# Shaping a minibinder for holo-[acyl-carrier-protein] synthase

The target, holo-[acyl-carrier-protein] synthase from Mycoplasmatota: MDDTIKRVFYRQSKSSRRKHMNGLGVDIVRISRFGNLILESKKYRKILSDPETEIFERLTKPERRMEFLAGRFAAKEAIFKALSKTGENFTFPEISVLGDATGALEVTFARETKLRVLVSISHSEENAVAVAVLN

The starting binder, 63 residues long: MSDEEELLQAFIEVAKKNSGLFSKNEALLEAALRALKKQLKQMGVSDEDIEKIAEYFKKEAKQ

The site combines a target helix bearing I5, V8, F9, R11 and Q12 with strands that offer hydrophobic side chains (L24, V26, I28, V129, V131, V133) beside two serines, S120 and S122. Binder helix 3 lies on the strands, helix 4 meets the target helix, and helix 1 touches both.

All structures and binding effects here are predicted, not measured. Every substitution is in the binder, and each mutant is built on and compared with the best design so far.

## The target's helix and the loop beyond it

Q: What's the verdict on D3->Q with R34->S?

A: Unfavourable, with far weaker predicted binding. Binder D3 hydrogen-bonds to the backbone of target H20 and M21, while binder R34 bonds to target S122 and the H123 backbone. The mutant cannot be placed reliably. Losing these polar links may matter, but the two effects cannot be separated.

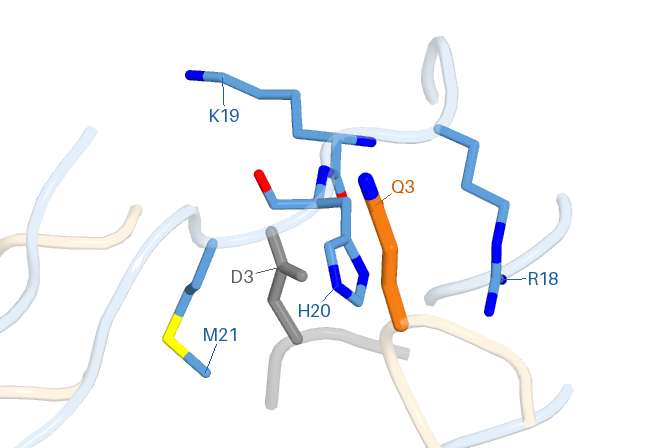
D3->Q, overlaid on the earlier pose near target R18, K19, H20 and M21, with the old side chain gray, the new one orange and target residues blue. These views use one predicted model apiece and draw its polar contacts as dashes; the text follows the consensus of the predictions, so the two can differ.

Q: Could L36->M, K52->A and K62->R cost the binder some of its grip?

A: No, the predicted grip tightens greatly, and all three are kept. Binder K52 rests against target T4 and V8, but its positive charge sits near target R11. Alanine only grazes that helix and removes the charge. Binder positions 36 and 62 make no lasting target contact, so relief of repulsion is a plausible, though untested, explanation.

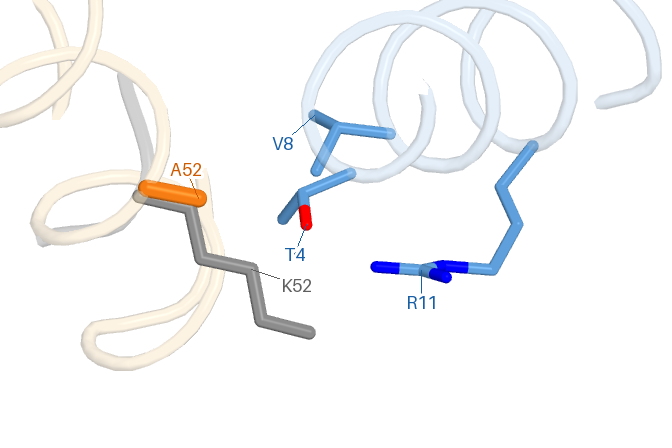
K52->A beside target T4, V8 and R11.

## Helices 1 and 3 across the strands

Q: In short, what is the expected effect of E5->R, L28->A and A31->N?

A: They are expected to diminish binding sharply. Beforehand, binder E5 touches target F9, binder L28 meets target I28 and N127, and the backbone of binder A31 bonds to target S122. No dependable pose emerges afterwards. Trimming the leucine may remove useful packing, but the charge reversal or the asparagine could also contribute.

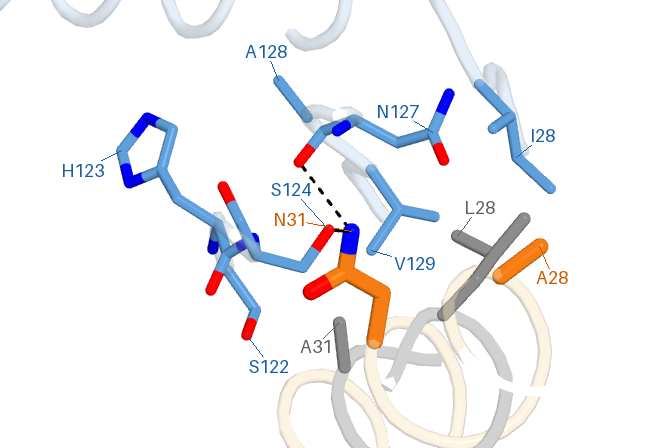
A31->N and L28->A near target I28, S122, H123, S124 and N127.

Q: Is binding gained or reduced with L28->N and A31->F?

A: Greatly reduced, in the prediction, again without a trustworthy pose. A polar group replaces the leucine on target I28, and a rigid ring replaces the methyl against target H123 and S124. Lost packing and crowding are both possible causes.

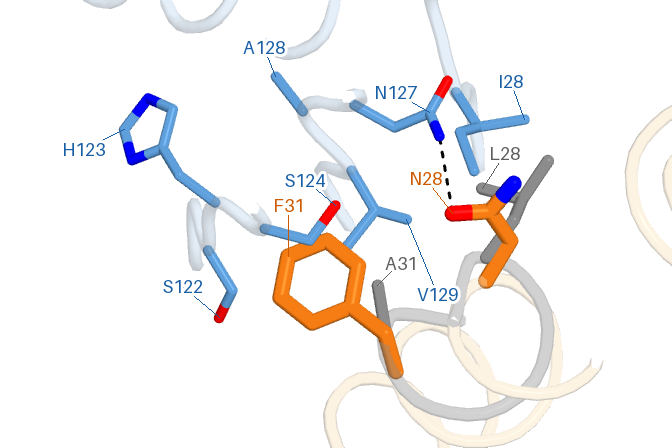
A31->F and L28->N near target I28, S122, H123, S124 and N127.

Q: Is L7->I with Q39->M harmful or helpful to the complex?

A: Helpful, as modelled, and both carry forward. Binder Q39 hydrogen-bonds to target S120 and touches V131 and V133. Methionine gives up that bond but also reaches target L118, V119 and A132, which probably suits this greasy patch better. Binder I7 settles against target M21, which the leucine only brushed. Elsewhere, binder A35 and Q42 gain hydrogen bonds to the target, while D3 loses its own.

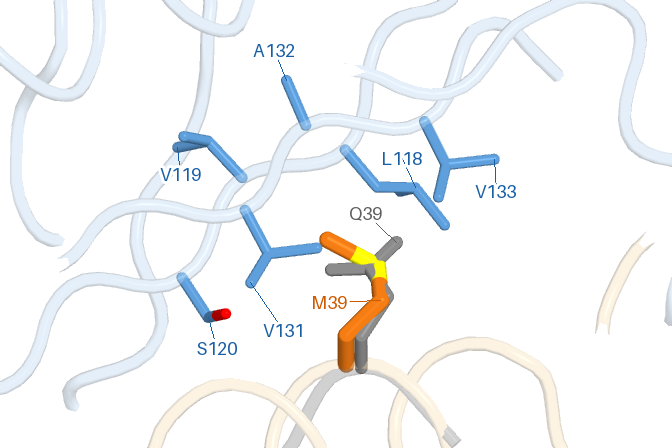
Q39->M among target L118, V119, S120, V131, A132 and V133.

Q: If the binder carried A10->I and V45->P, would binding get stronger?

A: No, it is predicted to weaken greatly. Binder A10 sits on target L24, yet the larger isoleucine holds no stable contact. Binder position 45 moves from target K19 to Q12. Isoleucine's branching may fit helix 1 poorly, or proline may distort its loop.

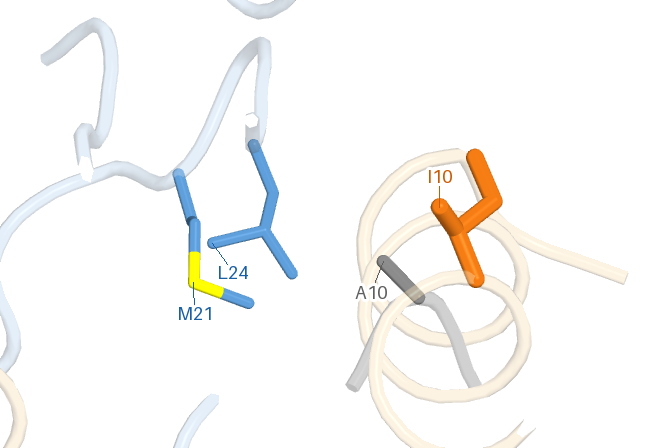
A10->I beside target M21 and L24.

Q: What's the verdict on A27->G with L28->Y?

A: Neutral: predicted binding is about the same, so neither is kept. Binder G27 makes a backbone hydrogen bond to target S124, which alanine hardly reached. Tyrosine retains target N127 but loses I28, and binder A31 loses its bond to target S122. Gains and losses may cancel.

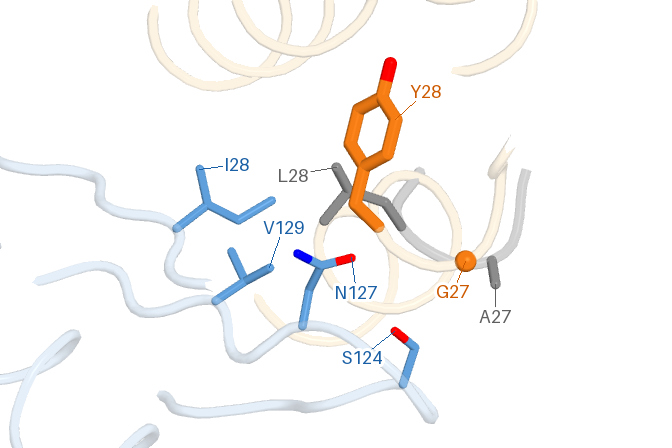
L28->Y and A27->G near target I28, S124, N127 and V129.

Q: Could E4->D with A31->Q loosen the binder's grip?

A: No, the modelled grip stays much as before, and the pair is not adopted. Binder Q31 bonds to target S124 and the backbones of S122 and N127, so this position can hold more than alanine. Binder position 4 trades target R17 for F9 and a salt bridge with R18. However, binder R34 and Q42 lose their hydrogen bonds, perhaps offsetting the gains.

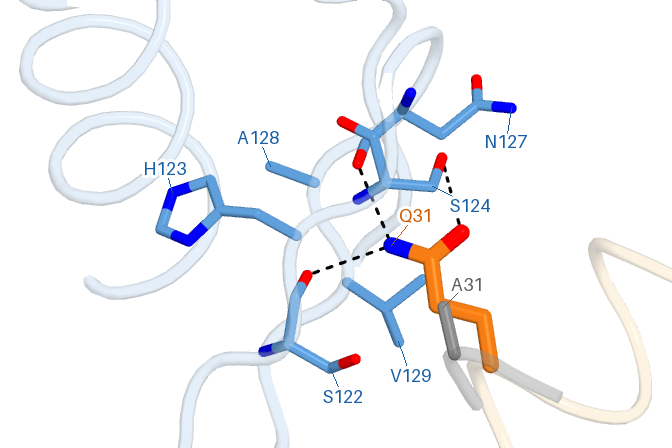
A31->Q among target S122, S124, N127 and V129.

Q: Briefly, what should we expect from E6->R with M39->H?

A: Binding is expected to fall steeply, and the mutant finds no convincing pose. Binder E6 only skims target M21, whereas binder M39 nestles among target L118, V131 and V133. A polar ring on that hydrophobic patch is the likelier culprit, though the arginine may contribute.

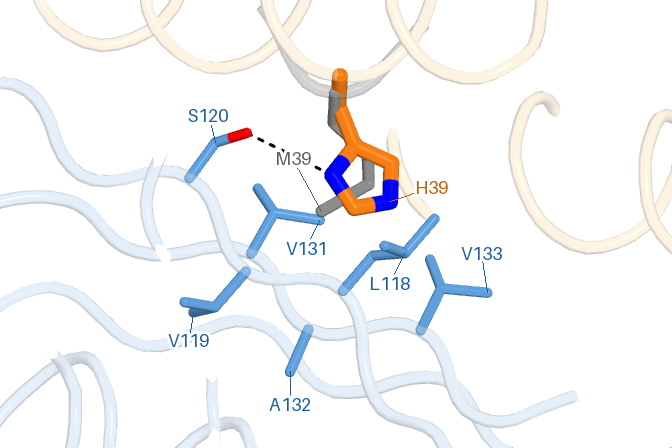
M39->H near target L118, V119, V131 and V133.

Q: Is binding gained or reduced with A35->M and K38->Q?

A: Predicted binding is much reduced. Binder A35 bonds through its backbone to target S120. Methionine spreads over target S120, S122 and V129 to V131, but the binder shifts and its A31 and R34 lose bonds to target S122. Binder Q38 also lacks the lysine's hold on target S120 and the I121 backbone. Methionine may be too long for this space.

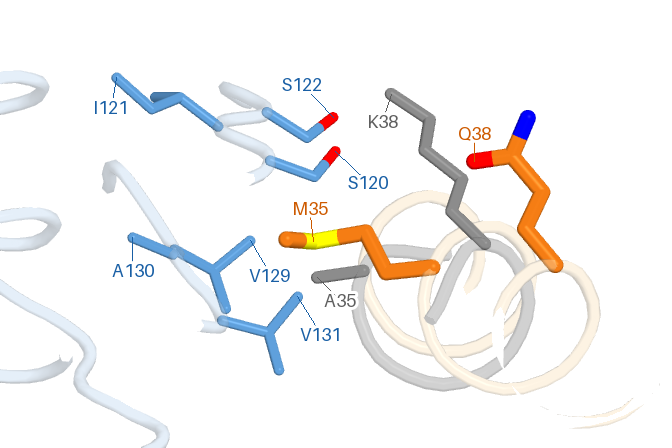
A35->M and K38->Q against target S120, I121, S122, V129 and V131.

Q: Is A10->R with Y56->H harmful or helpful?

A: Neither; it is computed to be roughly neutral and is not kept. Arginine preserves alanine's contact with target L24 and adds a bond to its backbone. Histidine loses the tyrosine's packing against target D2 and I5. One change may compensate for the other.

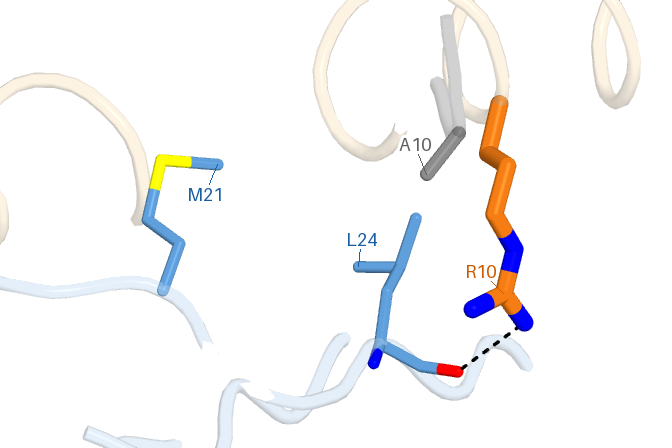
A10->R beside target M21 and L24.

Q: If the binder carried V14->L and A35->T, would binding get stronger?

A: Yes, it is predicted to strengthen, making this the best design so far. Threonine keeps the backbone bond to target S120, adds a hydrogen bond to S122, and fits against V129, A130 and V131. Its hydroxyl and methyl seem well matched to this boundary between serines and valines. Binder position 14 also moves from target V26 to I28, so the credit belongs to the pair.

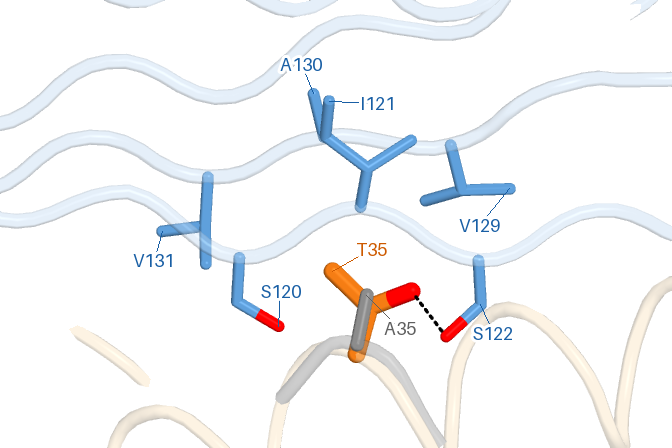
A35->T among target S120, S122, V129, A130 and V131.

Q: What's the verdict on L14->W with L28->T?

A: Unfavourable, with weaker predicted binding. Both binder leucines touch target I28. Tryptophan extends across target V26, D27, I28 and V129, while threonine leaves I28 and bonds to target S124 and N127. Binder A10 loses target V26. The new contacts apparently fail to replace the packing given up.

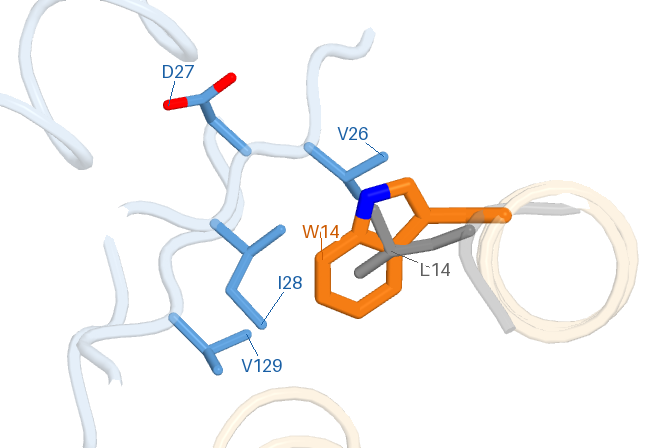
L14->W beside target V26, D27, I28 and V129.

Q: Could E4->A, E6->K and M39->I cost the binder some grip?

A: No, the predicted grip is about the same, and none is carried forward. Binder positions 4 and 6 still touch target Q12 and M21, respectively. Isoleucine covers the same target residues as methionine, suggesting that hydrophobic character matters more here than exact shape.

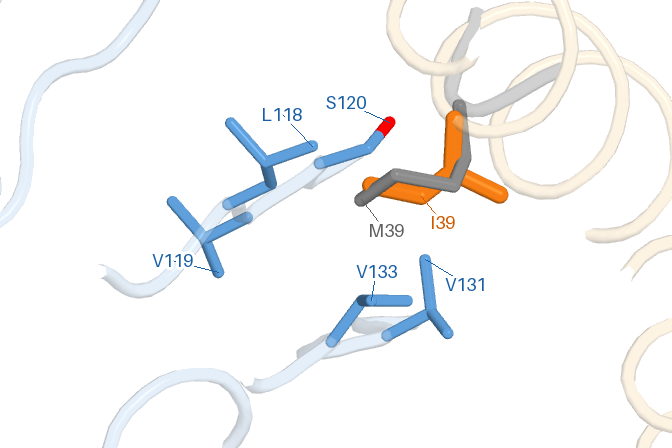
M39->I among target L118, V119, S120, V131 and V133.

Q: What is the expected effect of S2->H with T35->S?

A: It is expected to diminish binding greatly. Binder S35 hydrogen-bonds to target S120, S122 and V129, but lacks threonine's methyl and its packing. Binder position 2 moves from target Q12 to V133, and helix 1 loses contacts with target M21 and F9. Either change could be responsible, and the extra hydrogen bonds do not rescue the mutant.

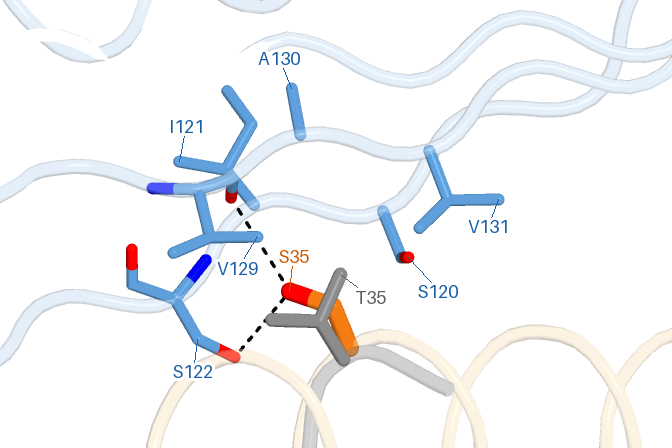
T35->S among target S120, S122, V129 and V131.

## Helices 1 and 4 on hydrophobic surfaces

Q: Is binding gained or reduced with A10->M and I53->W?

A: Reduced, by prediction. Methionine keeps target L24 and V26 and adds G25, while tryptophan meets the same target I5, V8 and F9 as isoleucine. Binder D49 loses its bond to target Q12, but the contacts otherwise do little to explain the decline.

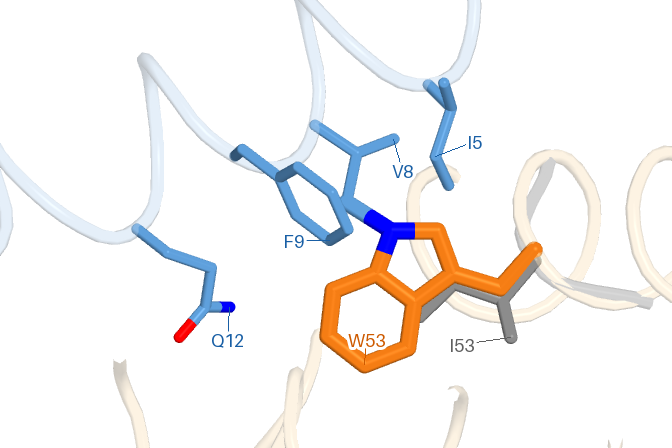
I53->W against target I5, V8, F9 and Q12.

## What this target wants from a binder

The overall best design carries L7->I, V14->L, A35->T, L36->M, Q39->M, K52->A and K62->R, and is predicted to bind far better than the start.

Its sequence: MSDEEEILQAFIELAKKNSGLFSKNEALLEAALRTMKKMLKQMGVSDEDIEAIAEYFKKEARQ

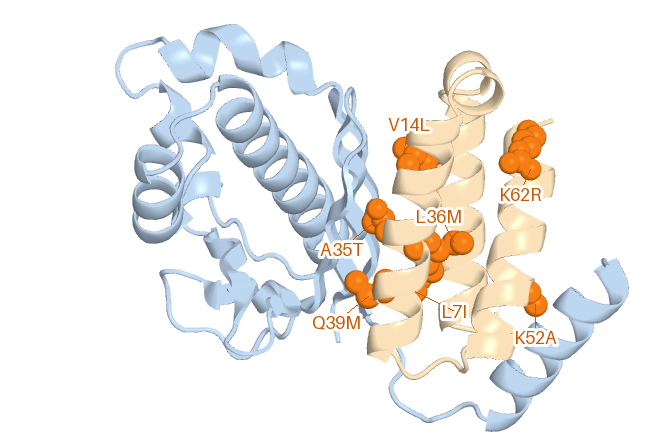
The final complex, with the target pale blue, the binder pale orange and side chains that differ from the start as orange spheres.

Since substitutions always come in groups, preferences at single positions are inferences. On binder helix 3, the predictions favor methionine or isoleucine at 39 for the patch around target V131 and V133. They favor threonine at 35, which both packs and hydrogen-bonds, and a sizeable side chain such as leucine at 28. Binder R34, K38 and Q42 add hydrogen bonds along the target strand's backbone.

On helix 1, the favored design lays I7, A10, F11 and L14 across target M21, L24, V26 and I28. On helix 4, it uses I53 and Y56 to cover the target helix, D49 to pair with target R11, and an uncharged alanine at 52.

The predictions argue against positive charge near target R11, histidine at binder 39, short side chains at 28, and methionine or serine at 35. Bulk and hydrogen bonds are not enough in themselves: both tryptophan mutants fare worse, and new bonds often come at the expense of existing contacts.